Side-chain replacements in a minibinder against a phage baseplate plug protein

The target is a phage baseplate plug family protein from Telmatospirillum sp. J64-1, possibly a single domain of it. The site consists mainly of the strands and loop near its N-terminus, plus a loop and strand toward its C-terminus.

Target sequence: MSFYDIPLSGLPESFTIRLGGQDYRLTLRWCDAPEGGWLLDLAEAEGATLAAGLPLLPGVDLLAGHAHLGVGGKLWCHSPGGLPPGPGDLGTSAQLIFETDDEEDMP

Starting minibinder, 74 residues: QSLLEIINRYIKEGRLEEALSIASDPYLRRFLSRQIRAREKDEGKPFIINFMLKEDEKGEPFVEYEGILRKLSN

The binder meets this site with its third helix, its second strand and nearby loops. All structures and outcomes here are computed rather than measured, so any statement about binding is a prediction. Each mutant is made from the baseline, the best design so far, and compared with it. Replacements are always in the binder, and target residues are marked as such.

The first mutant is R34L/Y65R. Helix residue R34 hydrogen-bonds to the backbone of target L8, S9 and G91. Strand residue Y65 bonds to target E13 and the P7 backbone, and rests against target F15. The mutant ranks lower. R65 forms a salt bridge with target E13, but L34 only touches target T92. Leucine's side chain cannot hydrogen-bond, which may explain the drop, though losing the tyrosine ring could also matter.

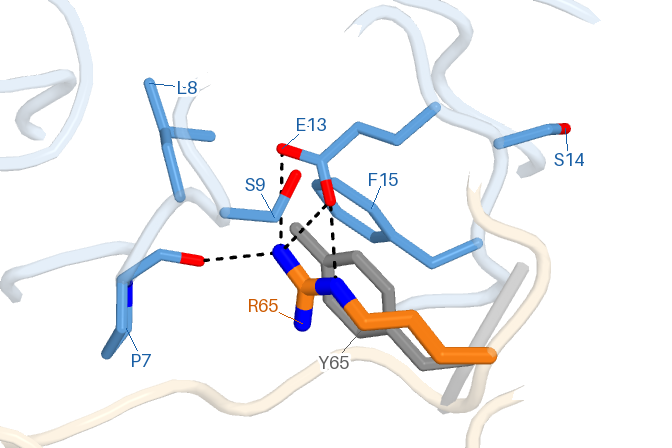
Y65R near target P7, E13 and F15, with the old side chain gray, the new one orange and target residues blue. Dashes in these pictures mark polar contacts in a single prediction; a bond that most other predictions lack is treated as absent in the text.

F47L changes a loop residue that only grazes target P7 and L8. The prediction is essentially unchanged, and the baseline stays. L47 makes no lasting contact, so the ring probably contributes little in this design.

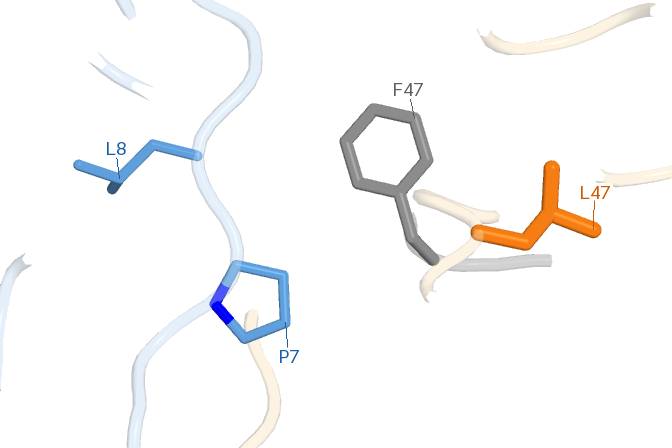
F47L beside target P7 and L8.

In R30A/L69E, helix residue R30 starts out bonded to the backbone of target G88, while L69, in the C-terminal loop, nestles among target Y4, I6, I17, L19 and F98. The calculation strongly disfavors the pair and yields no reliable complex. A carboxylate in that hydrophobic patch is a likely cause, but alanine also removes the helix's hydrogen bond.

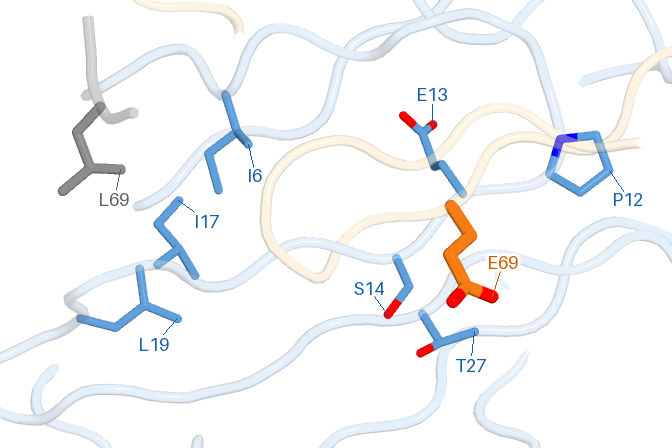
L69E laid onto the baseline pose, with target I6, I17 and L19.

V63T alters a strand residue that touches target S9 and L11 and pairs its backbone with target P12 and S14. It comes out behind in the prediction. Threonine keeps these contacts and even adds a hydrogen bond to target S9. Since the two side chains are similar in shape, the inference is that a hydroxyl suits this spot less than a methyl does.

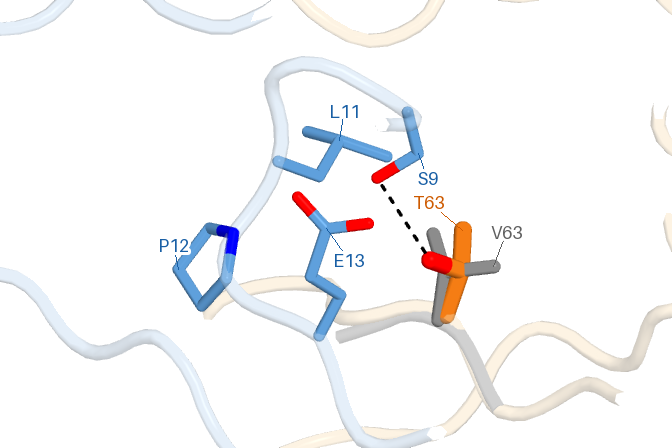
V63T with target S9, L11 and P12.

F31E/I48M/L69A changes helix residue F31, which covers target S9 and L11, loop residue I48, which lies along target P7 to S9, and L69 in its hydrophobic patch. The predicted effect is strongly negative, with no dependable binding mode. Charging one nonpolar contact while shrinking another plausibly costs too much buried surface, though the individual effects cannot be separated.

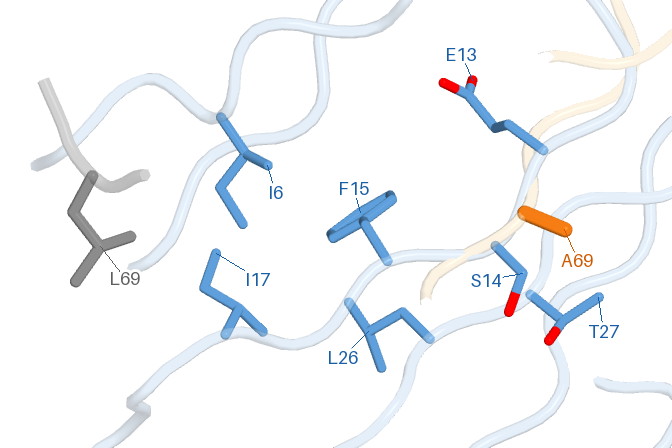
L69A laid onto the baseline pose, with target I6, F15 and I17.

F47L/R70Q combines the replacement of the lightly contacting F47 with one in the C-terminal loop, where R70 touches target P7 and makes a backbone bond and a salt bridge with target D5. It ranks level with the baseline and is not kept. L47 again has no stable partner, and Q70 retains the backbone bond and the proline contact. The lost salt bridge therefore seems dispensable.

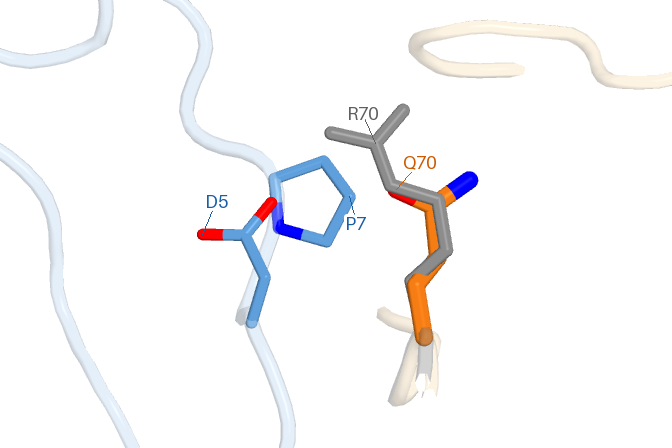
R70Q beside target D5 and P7.

R30I/K54L/Y65Q involves the helix's bond to target G88, a first-strand lysine with no regular target contact, and the tyrosine by target P7, E13 and F15. This mutant ranks far lower, and its placement is uncertain. The changes at 30 and 65 are the likelier causes, since both remove side chains that engage the target.

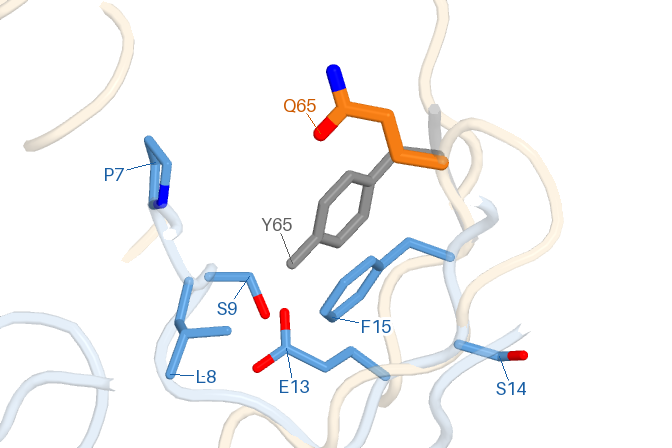
Y65Q laid onto the baseline pose, with target P7, E13 and F15.

K45R/L72R changes two loop residues. K45 has no persistent target contact, while L72 lies against target F3, Y4, D5 and I97 and bonds to the F3 backbone. The pair is favored by the calculation and becomes the baseline. R72 keeps those contacts, adding a salt bridge to target D5 and a hydrogen bond to target Q95, while R70 gives up its own salt bridge. Arginine's long stem can stand in for leucine as its tip reaches polar partners. That probably explains the gain, since R45 stays clear of the target, but neither replacement is tested alone.

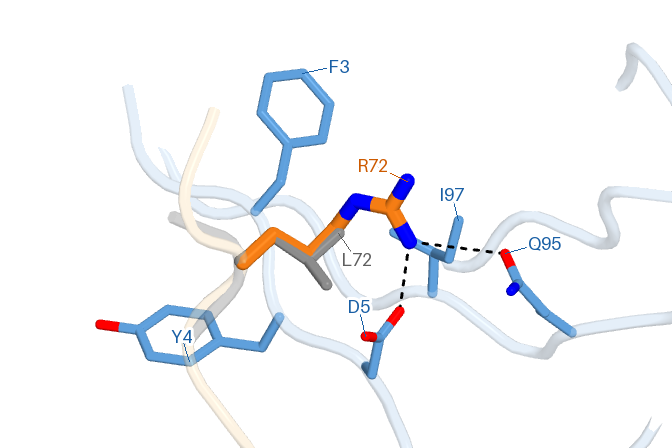
L72R with target F3, D5, Q95 and I97.

Y65F/L69F puts phenylalanine in place of both the strand tyrosine, bonded to target P7 and E13, and the loop leucine beside target I6 and I17. It comes out far behind, without a trustworthy predicted complex. F65 lacks the hydrogen-bonding hydroxyl, and F69 may be too bulky for its patch. Either could be responsible.

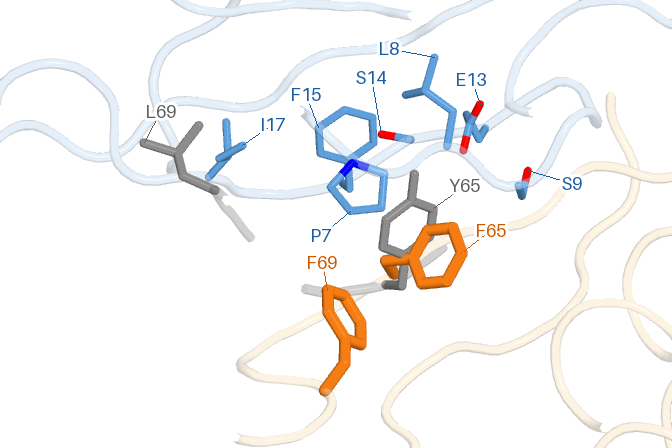
Y65F/L69F laid onto the baseline pose, with target P7, E13, F15 and I17.

In E64Y/R70L, the original strand glutamate brushes target S14 and R25, and the loop arginine touches target P7 and bonds to the D5 backbone. The predicted effect is large and negative. Y64 leans on target R25, L70 contacts target Y4 instead of its former partners, and R72 loses its bond to target Q95. Because glutamine was tolerated at 70, a displaced loop or the lost acid at 64 is a better explanation than the missing positive charge.

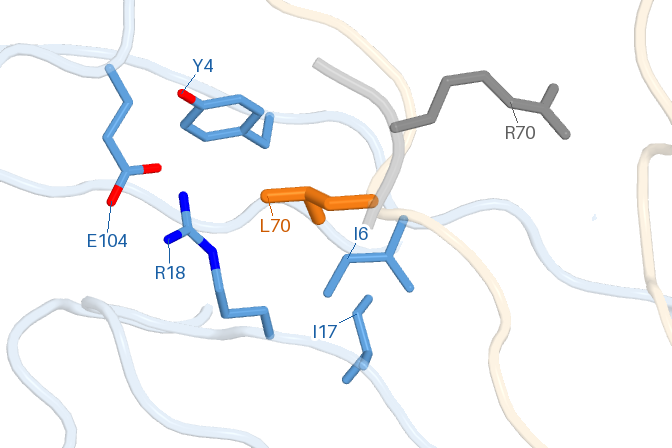
R70L near target Y4, I6 and I17, with the old binder laid onto the new pose.

F62W/V63I/K71P changes two strand residues, F62 against target P12 and E13 and V63 against target S9 and L11, along with loop residue K71 against target Y4. The mutant ranks higher, and all three replacements carry forward. W62 touches target P12 and S14, I63 keeps target S9 and the backbone pairing, and P71 stays on target Y4. The contacts do not clearly explain the gain. Larger nonpolar side chains may bury more surface, and proline may stiffen the loop.

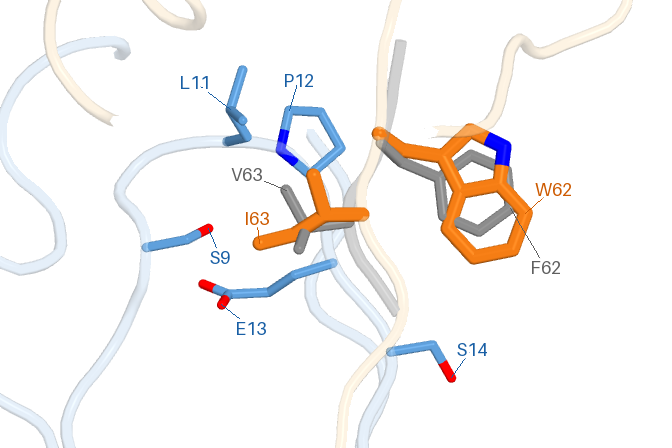
F62W and V63I with target S9, L11, P12, E13 and S14.

L69R/R72N acts on the C-terminal loop, at the leucine in the hydrophobic patch and the arginine that reaches target D5 and Q95. It is heavily disfavored by the calculation, which finds no convincing arrangement. Burying a charge at 69 is probably costly, and asparagine is short and uncharged, so it is unlikely to reproduce what R72 does.

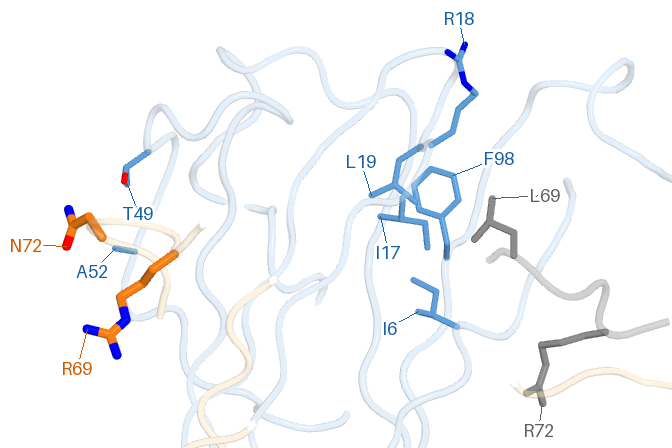
L69R/R72N laid onto the baseline pose, with target I6, I17, L19 and F98.

Y27T/I48T replaces a helix tyrosine lying on target L11 and G88 and the loop isoleucine, now against target L8 and S9. The prediction puts it far behind. T27 reaches only target L11, T48 loses steady contact, and R30 no longer bonds to target G88. The smaller, polar side chains apparently leave both target loops less well covered.

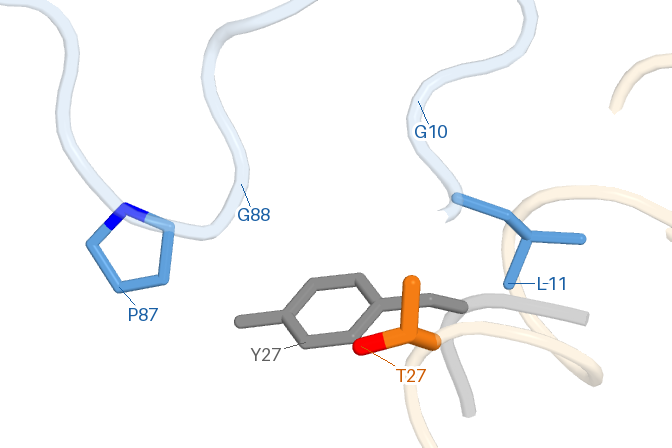
Y27T with target L11, P87 and G88.

F31L/Y65L substitutes leucine for the helix ring over target S9 and L11 and the strand ring by target E13 and F15. It ranks much lower, and no well-defined complex emerges. Hydrophobicity alone seems insufficient at one or both positions, as leucine offers neither a flat face nor a hydroxyl.

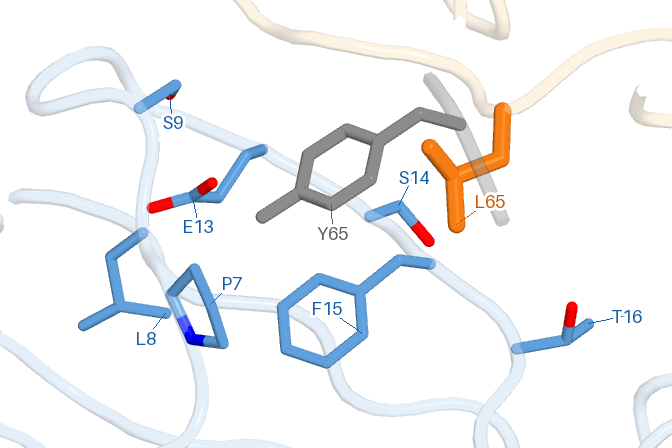
Y65L laid onto the baseline pose, with target P7, E13 and F15.

G67A changes a strand glycine whose only contact is a backbone hydrogen bond with target T16. The predicted effect is positive, making this the new baseline. Alanine keeps the bond and adds contacts with target P7, F15 and I17, so its methyl appears to fill a small hydrophobic gap. Elsewhere, F47 and I48 settle against target P7, while R34 loses its bond to target S9.

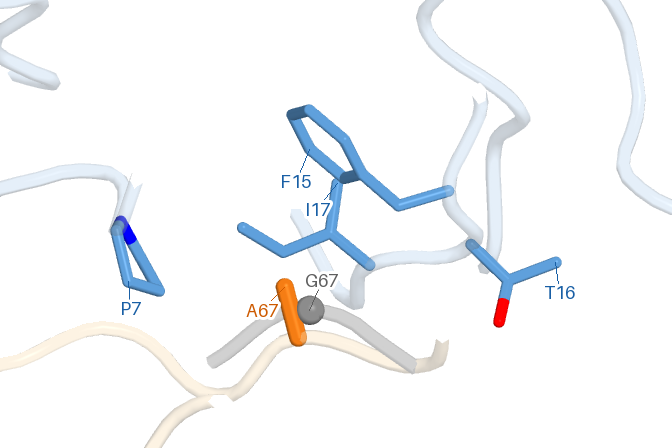
G67A with target P7, F15, T16 and I17.

I48V shortens the loop residue that now rests on target P7. The calculation disfavors it. Valine still touches the proline, but Y65 loses a bond it has gained to the target S9 backbone, and R70 loses a restored salt bridge with target D5. The effect may be indirect, with isoleucine's extra carbon helping to position its neighbors.

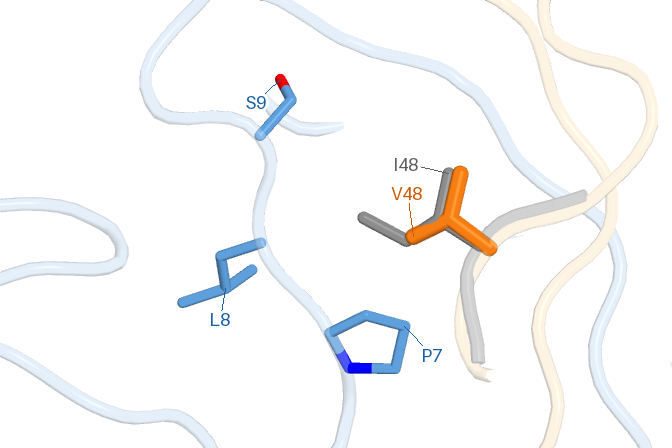
I48V with target P7, L8 and S9.

Y27H/I63S changes the helix residue on target L11 and G88 and the strand residue on target S9 and L11. This mutant comes out behind. H27 keeps only target L11, S63 trades its packing for a hydrogen bond to target S9, and R30 and F31 lose contacts too. The result agrees with V63T in suggesting that 63 should be nonpolar, although histidine may share the blame.

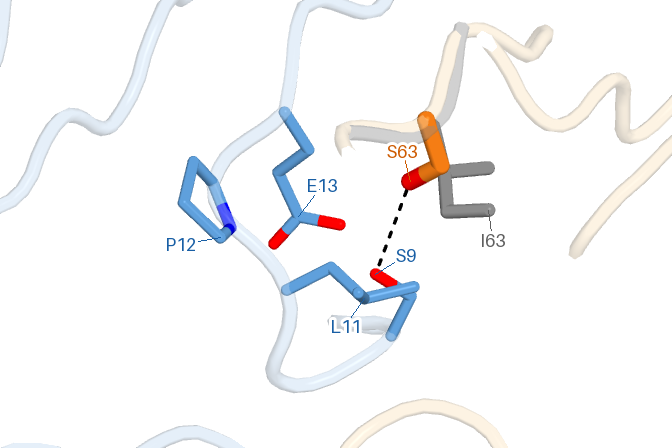
I63S with target S9, L11 and P12.

Y65I replaces the strand tyrosine, which bonds to target E13 and the P7 and S9 backbone and lies against target F15. It ranks far lower, with no reliable placement on the target. This single replacement shows how much the prediction depends on Y65. Arginine, the only substitute to keep a defined complex, also reached target P7 and E13, suggesting that the position needs length and a polar tip.

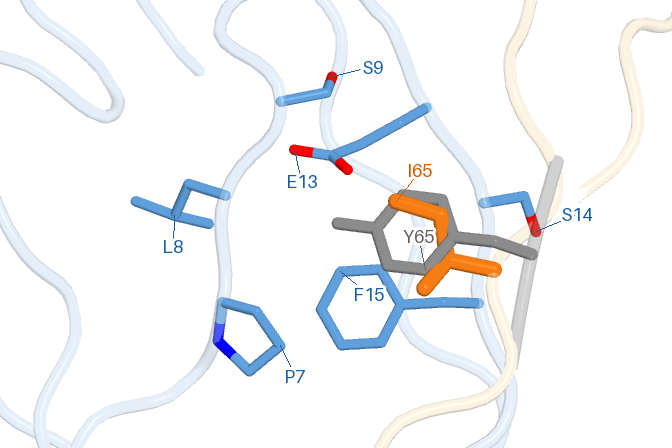
Y65I laid onto the baseline pose, with target P7, S9, E13 and F15.

The best design overall is K45R/F62W/V63I/G67A/K71P/L72R. It ranks far higher than the start, and its interface is predicted with confidence.

Final sequence: QSLLEIINRYIKEGRLEEALSIASDPYLRRFLSRQIRAREKDEGRPFIINFMLKEDEKGEPWIEYEAILRPRSN

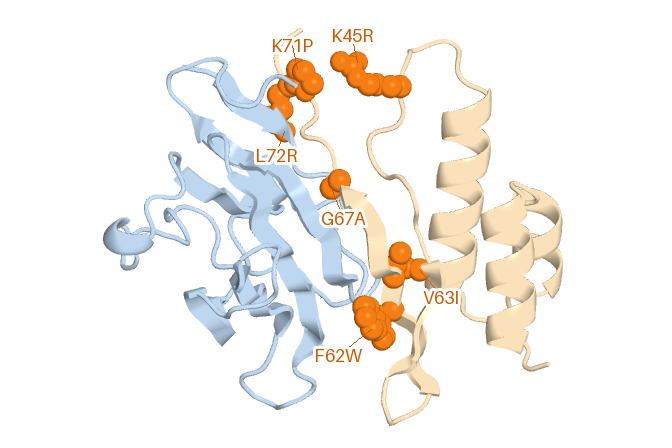
The final complex, with the target pale blue, the binder pale orange and side chains that differ from the start as orange spheres.

For this target, the predictions favor a binder strand whose backbone pairs with target P12, S14 and T16. It should carry a nonpolar side chain at 63, tyrosine at 65 and alanine at 67, with tryptophan acceptable at 62. E64, which ends up salt-bridged to target R25, looks worth keeping. In the following loop, the predictions favor leucine at 69 for the patch around target I6, I17 and F98, and arginine at 72 to reach target D5 and Q95, although the evidence for both comes from combined replacements. Isoleucine at 48 is preferred beside target P7. On the helix, aromatics at 27 and 31 cover target L11 and arginines at 30 and 34 bond to the backbone of target G88 and G91, again without isolated tests.

Position 47 and the charge at 70 looked forgiving where tested. The predictions argue against a hydroxyl at 63, a shorter side chain at 48, an aliphatic residue at 65, and probably any charge or major size change at 69. A new hydrogen bond or salt bridge does not by itself improve predicted binding, and seems most useful when the existing nonpolar contacts are preserved.